# Nanobody mutations at the interface with TusE

The target was the bacterial sulfurtransferase TusE.

Target sequence: MAQLKVGDFSLDLDEDGFIQQPEKWDKNVALALAETEGVNELSEKHWKLVNYLREYYQKFGVAPMIRKVCKDTNMKLNEIYELFPSGPAKGACKVAGLPKPTGCV

Starting nanobody, numbered sequentially along the chain: EVQLVESGGGVVQPGGSLRLSCAASGSVGSIDAMAWYRQAPGKQRELVALIDDDDDIFSADSVKGRFTISRVNAKDTVYLQMNSLRPEDTALYYCYMYYEYGGRRYAYWGQGTLVTVSS

This is the structural model for those sequences.
Amino acid sequence: MAQLKVGDFSLDLDEDGFIQQPEKWDKNVALALAETEGVNELSEKHWKLVNYLREYYQKFGVAPMIRKVCKDTNMKLNEIYELFPSGPAKGACKVAGLPKPTGCV
Amino acid sequence: EVQLVESGGGVVQPGGSLRLSCAASGSVGSIDAMAWYRQAPGKQRELVALIDDDDDIFSADSVKGRFTISRVNAKDTVYLQMNSLRPEDTALYYCYMYYEYGGRRYAYWGQGTLVTVSS
Repeated sequence: MAQLKVGDFSLDLDEDGFIQQPEKWDKNVALALAETEGVNELSEKHWKLVNYLREYYQKFGVAPMIRKVCKDTNMKLNEIYELFPSGPAKGACKVAGLPKPTGCV
Repeated sequence: EVQLVESGGGVVQPGGSLRLSCAASGSVGSIDAMAWYRQAPGKQRELVALIDDDDDIFSADSVKGRFTISRVNAKDTVYLQMNSLRPEDTALYYCYMYYEYGGRRYAYWGQGTLVTVSS
């Protein structure tokens, strides 16, 4: 199992790069995950999306579908891919520390 | 079953042009995004250009002004017009389509079409 190094500690990653200890997610874990996706900084827009995803997941126990994300964040889908080039599921949800979204085929 | 069928790759000289096309075979839902990614040897795959279902576009800075993504109104075909090609554009180009249906997320990738830019 691959490892994500965050300062003095490490977290386990699955084969797609999702953290396996979601309770240990914090700002530093998010930055480390973003680097694995070629995202070197998390701008205000990046954080808006990450925070939205985490709040939605805490409330409903699932990751939101992309049209709901776009509507609630007032972002277009092309902007989400610009922020996270691996897309809403394997990019944004990963950095947000969510489990790999169900139904990814 | 959805398969993406790419065409249009090849060998061109610097400054030349190519047009890539990609069509989905099989039944797809309403496609939310269509894109081209590329991967050069020894490098990570990178997003080159994306067009969403509102026809809003993203293009990587490295290709802006040279590459244009477009789609047919029927939503199942995406093109990448590549002009002013440079040796650093040499890569395997992958078609990508993303949509959501019935609570599921579908991300489909083509097998790739090779673009080689050399003298």

All structures here were generated by modeling, and the effects on binding were predicted from them rather than measured.

## CDR3 against the target's C-terminal tail and Y81

Modeling suggested that, upon R104→Q and Y106→H in CDR3, the binder lost affinity for TusE. In the starting design, which served as the first template, these residues lay against the target's tail, R104 on G103 and Y106 on V105. The mutant could not be placed reliably. Smaller side chains may have covered the tail less well, though either mutation could have been responsible.

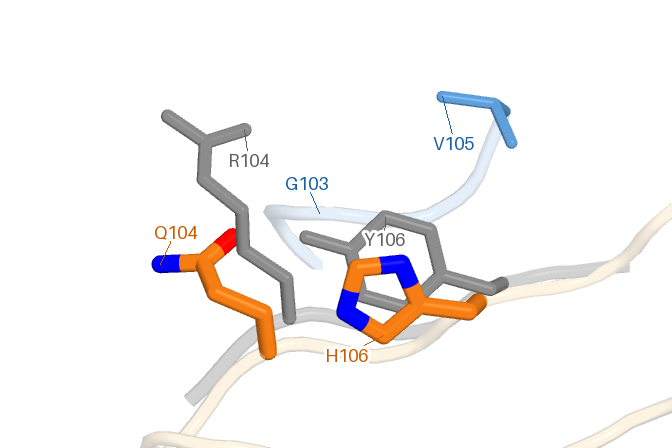
R104→Q and Y106→H beside target G103 and V105, with old side chains in gray, new ones in orange and target residues in blue. These views use one predicted model apiece and draw its polar contacts as dashes; the description keeps to bonds found in a majority of the models.

With the template as the baseline, Y96→H in CDR3 lowered predicted affinity. The binder's Y96 had both packed against and hydrogen-bonded to target Y81, a helix residue, and the mutant had no dependable pose. Histidine can form hydrogen bonds too, but it probably lacked the reach to do both jobs.

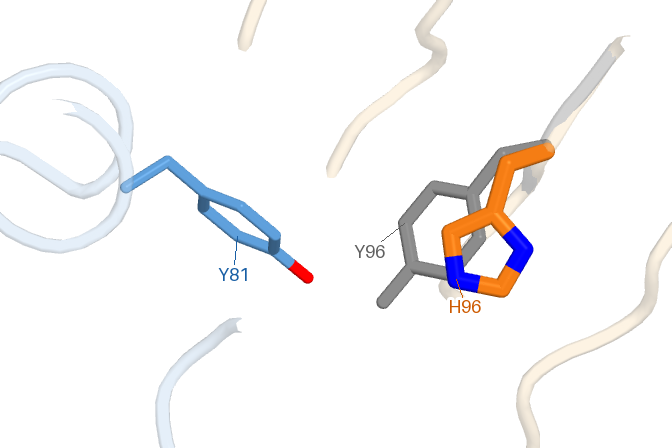
Y96→H near target Y81, with the mutant overlaid on the template's pose.

For G103→L with R105→I, both in the binder's CDR3, the predicted call was much weaker binding. Binder G103 had only grazed target M65. R105, however, had hydrogen-bonded to the target backbone at A63, P64 and T102, packed on M65, P101 and C104, and paired main chains with target G103. No clear binding mode emerged. Isoleucine has no side-chain donors, which made it the likelier culprit, although leucine may have added crowding.

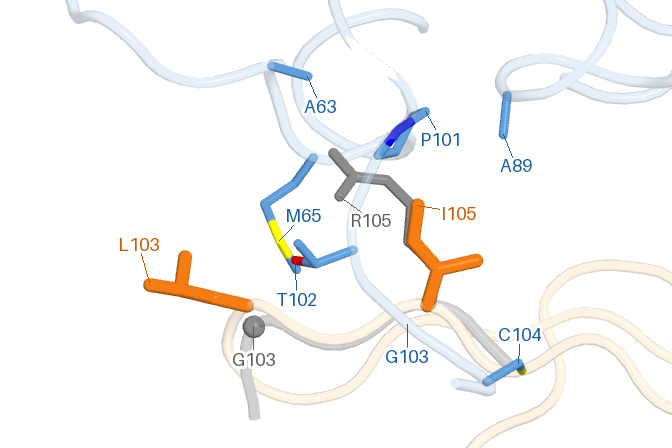
G103→L and R105→I with target A63, M65, A89 and P101 through C104.

## CDR2 and CDR3 across the target's helices and loops

Upon L50→I and F58→L in CDR2, the modeled binder lost a great deal of affinity. L50 had rested on target N78 and Y81, and F58 on target E82, all along one helix. The mutant's position was uncertain. Both swaps kept the hydrophobic character, so shape may have mattered: isoleucine branches closer to the backbone, and leucine lacks a flat ring.

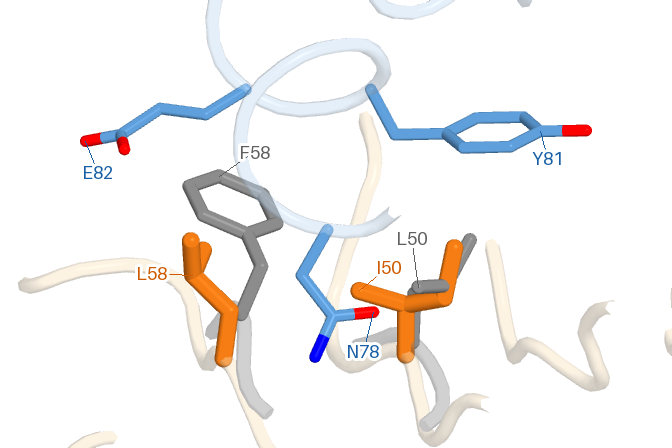
L50→I and F58→L beside target N78, Y81 and E82.

Against the same template, D53→L in CDR2 plus Y98→D in CDR3 lowered predicted affinity sharply. D53 had formed a salt bridge with target R67, while Y98 had packed on target P88. The model found no convincing arrangement. Leucine cannot pair with a charge and aspartate is a poor partner for a proline ring, so either change could have hurt.

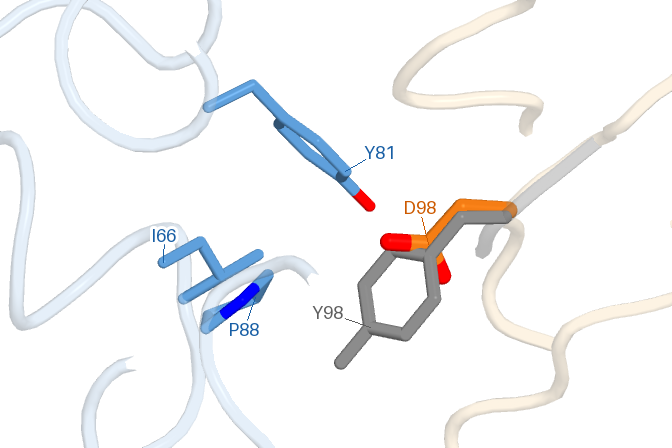
Y98→D near target I66, Y81 and P88, superimposed on the template's pose.

The prediction for R105→K alone was a large drop in binding, and the mutant did not settle into a trustworthy pose. Lysine kept the positive charge, so charge was evidently not enough. Arginine's flat guanidinium group can donate hydrogen bonds in several directions, which probably suited the target backbone around A63, P64 and T102 better than a single amine.

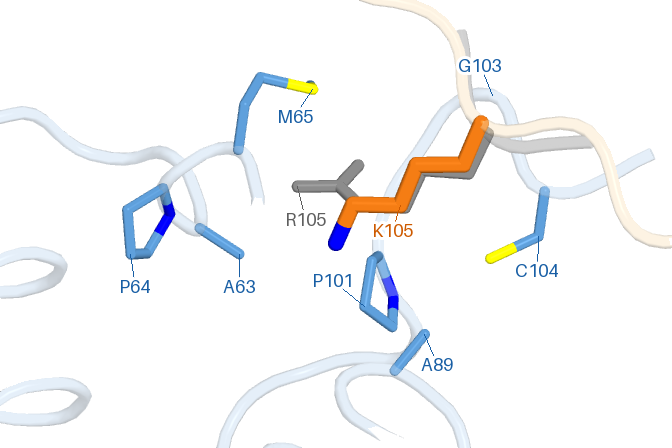
R105→K overlaid on the template's pose, among target A63, P64, M65, A89, P101, G103 and C104.

Modeling suggested that D56→M in CDR2 together with Y98→F in CDR3 cost the binder much of its affinity. D56 had packed against target K76 and formed a salt bridge with it, which methionine cannot do. Phenylalanine kept the ring that had met target P88 and gave up only the hydroxyl. The lost charge pair was a plausible cause, but with both changes made at once and no reliable pose, that remained a guess.

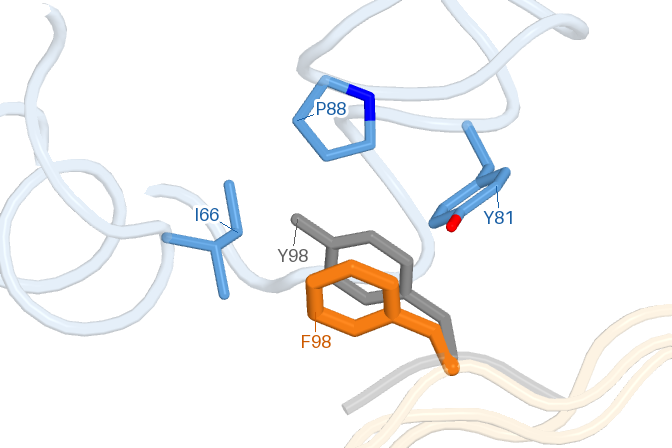
Y98→F with target I66, Y81 and P88, shown on the template's pose.

Relative to the template, E100→D in CDR3 greatly lowered predicted affinity. E100 had lain along target M65 and I66 and hydrogen-bonded to the I66 backbone. The mutant's placement was unresolved. Aspartate carries the same charge on a chain one carbon shorter, so the length needed for that packing and bond was probably what counted.

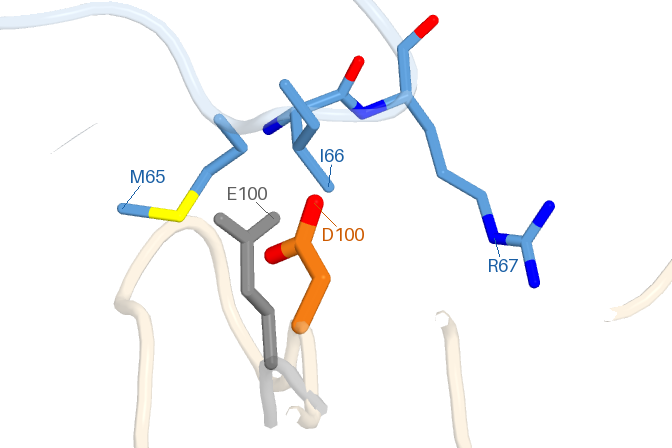
E100→D beside target M65, I66 and R67, laid over the template's pose.

## The CDR2 position facing target E82

For F58→Y, the predicted call was much stronger binding. Tyrosine packed on target E82 just as phenylalanine had. Farther away, the binder's R105 shifted its hold on the tail: it gained main-chain hydrogen bonds with target T102 and C104, while losing its side-chain bond to T102, its main-chain bond to G103 and its packing on C104. A hydroxyl may suit the polar surroundings of a glutamate, but it showed no new hydrogen bond, and the contacts did not explain the size of the gain. This mutant became the template.

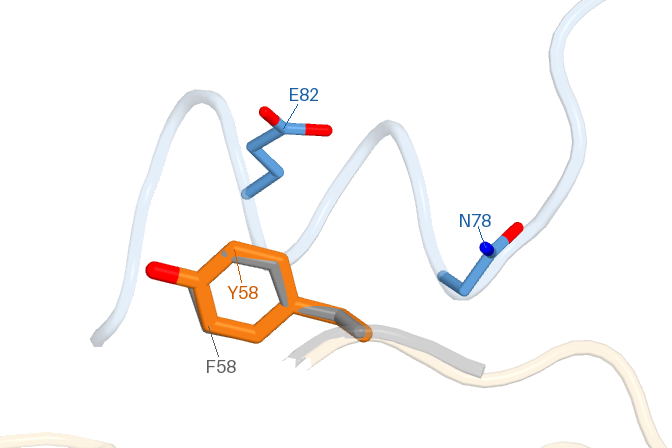
F58→Y next to target N78 and E82.

Upon Y58→R with E100→S, the binder was predicted to lose affinity heavily. Arginine might have paired with target E82, but it replaced the ring that had packed there. Serine was too short to be likely to reproduce E100's contacts with target M65 and I66. No credible pose resulted, and since shortening E100 had already been costly, the arginine could not be judged separately.

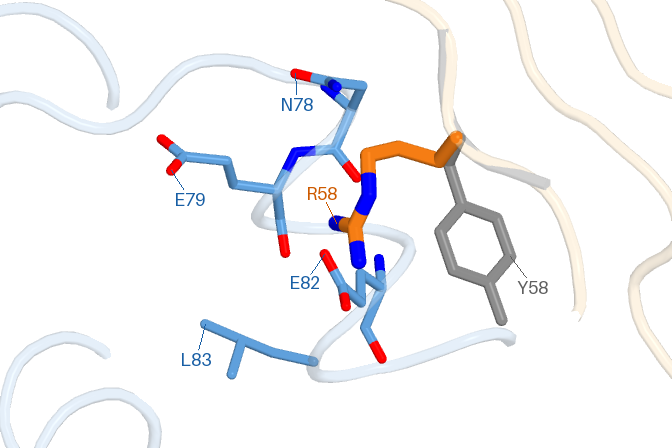
Y58→R on the template's pose, with target N78, E79, E82 and L83.

## CDR1, CDR2 and the tail-facing part of CDR3

With the Y58 template as the baseline, R105→A lowered predicted affinity. The arginine's hydrogen bonds to target A63, P64, T102 and C104 disappeared, as did its packing on M65 and P101. Alanine instead touched target C104 and V105. Binder Y98 picked up target I66 and V105, while binder A33 and R104 lost contact with target Y81 and G103, respectively. The interface repacked, but apparently not well enough to replace the arginine.

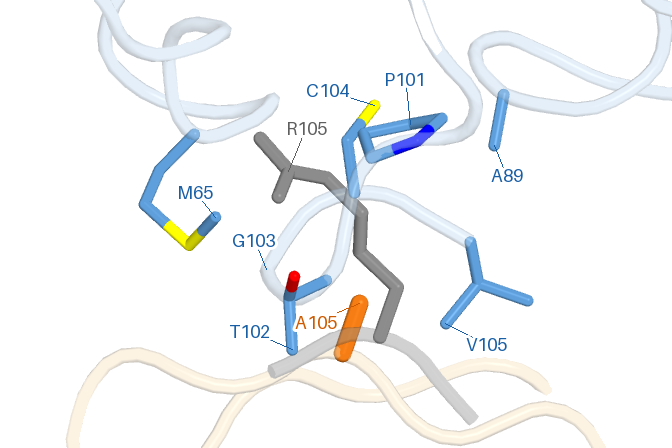
R105→A with target M65, A89 and P101 through V105.

The call on D32→E in CDR1 was a steep fall in predicted binding. D32 had formed a salt bridge with target R67 in the starting design, but in this template it only brushed target I66 and L77. The mutant could not be positioned with confidence. Such light contacts did not account for the loss, although a longer acidic side chain may have fitted poorly beside those hydrophobic residues.

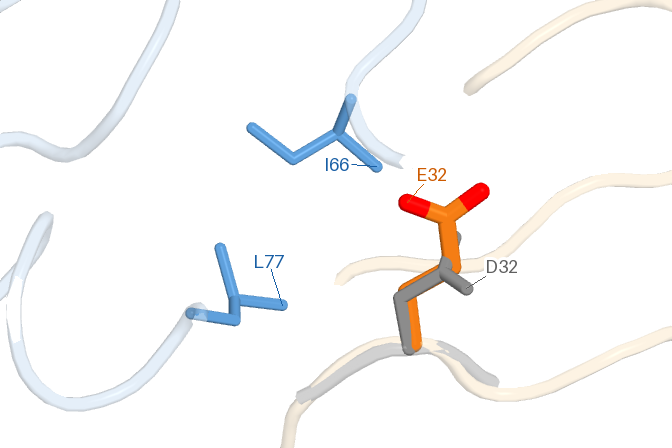
D32→E near target I66 and L77, superimposed on the template's pose.

Modeling suggested that, upon V28→I in CDR1 and R104→Y in CDR3, the binder gained affinity. Position 28 had no consistent target contact before or after. Y104 kept the arginine's packing on target G103 and extended it to T102, while binder D56 stopped packing on target K76. A broad ring may cover this stretch of tail well, though neither mutation was tried alone. Both were carried into the new template.

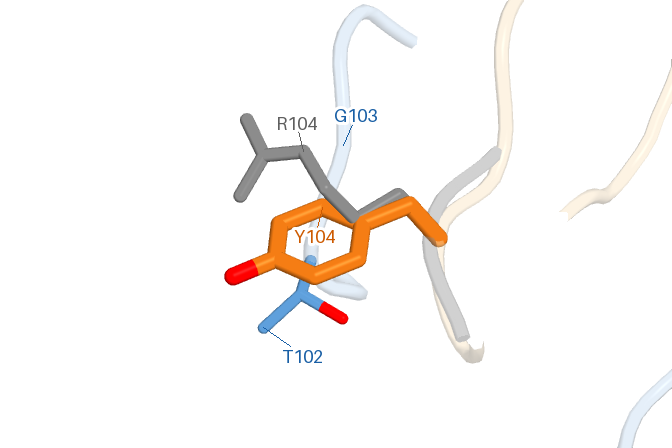
R104→Y against target T102 and G103.

Measured against that template in the model, D52→P in CDR2 plus R105→I lowered affinity severely. D52 had packed on target L77 and hydrogen-bonded to the N78 backbone. Proline could not supply that side-chain bond and may have distorted CDR2, while isoleucine again removed the donors that had reached target A63 and P64. The binding mode was left undefined, and the blame could not be divided.

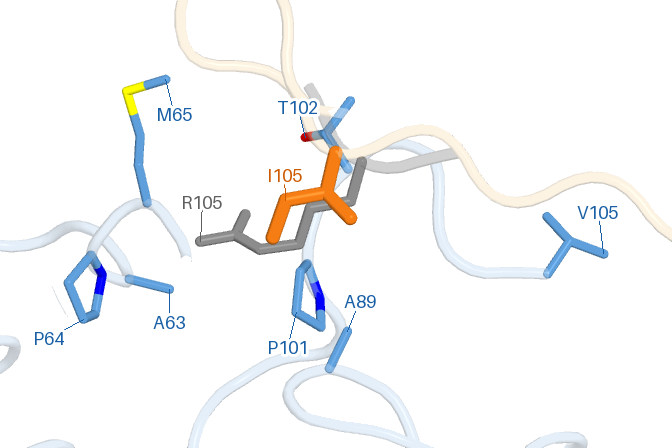
R105→I among target A63, P64, M65, A89, P101, T102 and V105.

For D32→T in CDR1 with L50→P in CDR2, the predicted call was far weaker binding. D32 had by then been packing on target I66, and L50 still lay on target N78 and Y81. There was no reliable pose to inspect. Proline would shrink the surface offered to that helix and could disturb the binder's strand, though threonine may also have contributed.

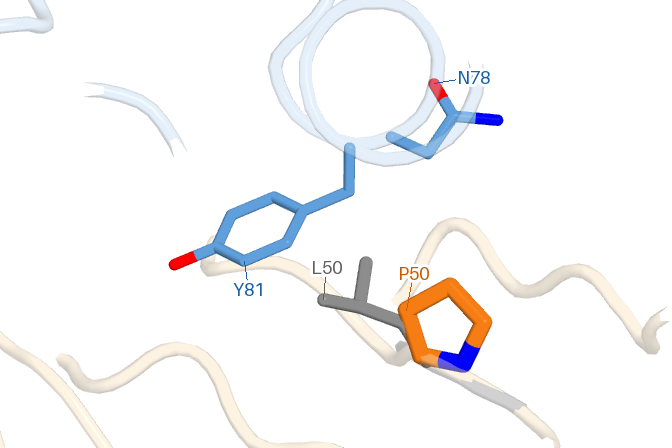
L50→P beside target N78 and Y81, overlaid on the template's pose.

Upon G103→A in CDR3, the binder gained predicted affinity. In the template, this glycine had made a backbone hydrogen bond to target T102, whereas alanine only skimmed target M65, T102 and G103. The contacts therefore offered little explanation. Alanine may have steadied the loop by restricting its backbone while adding little bulk. It was kept in the template.

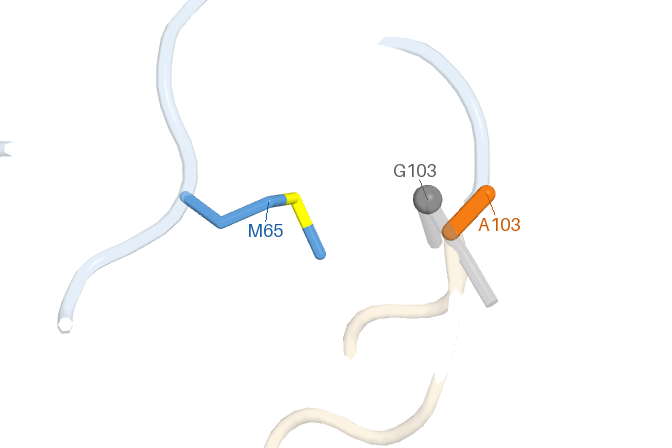
The binder's G103→A near target M65.

## CDR3 from the tail back to target Y81

Compared with the A103 template, R105→Q plus A107→T lowered predicted affinity substantially. R105 had been hydrogen-bonding to target A63, P64, T102, G103 and V105 and packing on M65, P101 and C104. Glutamine retained only the P101 packing. Position 107 merely grazed target V105 either way. Binder Y104 gained packing on target T102, but binder D32 and Y98 came off target I66, and framework Q44 lost its bond to the target T36 backbone. The missing arginine was the likeliest cause, given the earlier mutants.

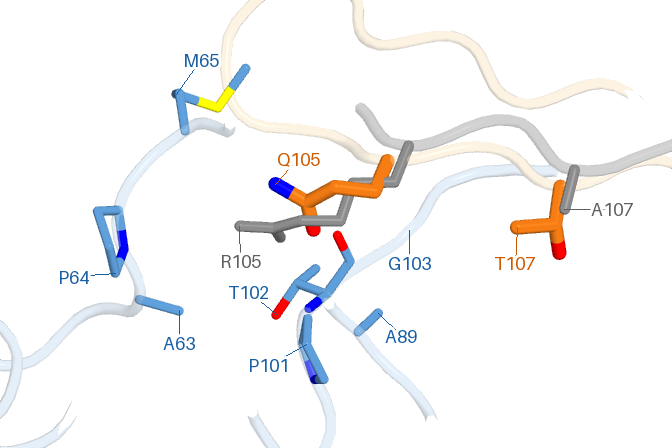
R105→Q and A107→T with target A63, P64, M65, A89, P101, T102 and G103.

The prediction for Y96→W was a major reduction in binding, with no well-defined pose. Tryptophan offered more aromatic surface, but it lacked the hydroxyl available to tyrosine for bonding to target Y81 and may have been too wide. Taken with the histidine result, this suggested that the site depended on tyrosine's particular shape and reach.

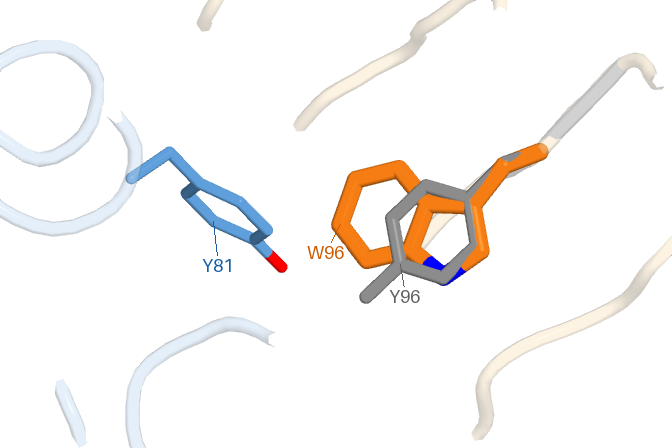
Y96→W beside target Y81, laid over the template's pose.

## What TusE wants from a binder

The best design overall carried V28→I, F58→Y, G103→A and R104→Y. It was predicted to bind far better than the starting nanobody, and its modeled interface was well defined.

Final sequence: EVQLVESGGGVVQPGGSLRLSCAASGSIGSIDAMAWYRQAPGKQRELVALIDDDDDIYSADSVKGRFTISRVNAKDTVYLQMNSLRPEDTALYYCYMYYEYGAYRYAYWGQGTLVTVSS

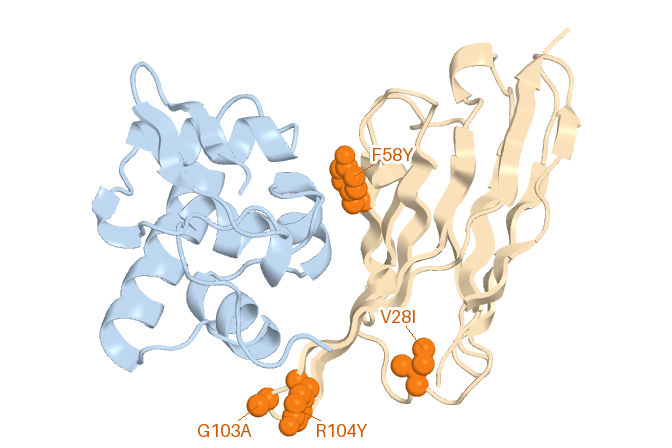
The final complex, with TusE in pale blue, the binder in pale orange and side chains that differ from the start as orange spheres.

At the target's A63–M65 loop and C-terminal tail, the predictions favored arginine at binder position 105, donating hydrogen bonds to the target backbone. Every mutant that replaced it fared worse in the models. Around it, they favored a small alanine at 103 and retained tyrosines at 104 and 106 against the tail, though the evidence for those rings came from paired mutations.

Along the target's N78–E82 helix, the predictions favored tyrosine at binder 96 for Y81 and at 58 for E82. Binder L50 and framework L47 supplied hydrophobic packing, D52 and the I57 backbone bonded to target N78, and D56 paired with target K76. Framework Y37 and Q44 bonded to the target backbone at P85 and T36 but were never varied. Around target I66, the models preferred the longer glutamate at binder 100 and the shorter aspartate at 32, with Y98 spanning target I66 and P88.

The predictions argued against assuming that a similar residue would do, since R105→K, E100→D, D32→E and both ring swaps at Y96 each reduced modeled affinity on their own. Mutants that put proline into CDR2 or removed its aspartates also fared poorly, always alongside another change. What the predictions favored was keeping those contacts intact while making modest changes beside them.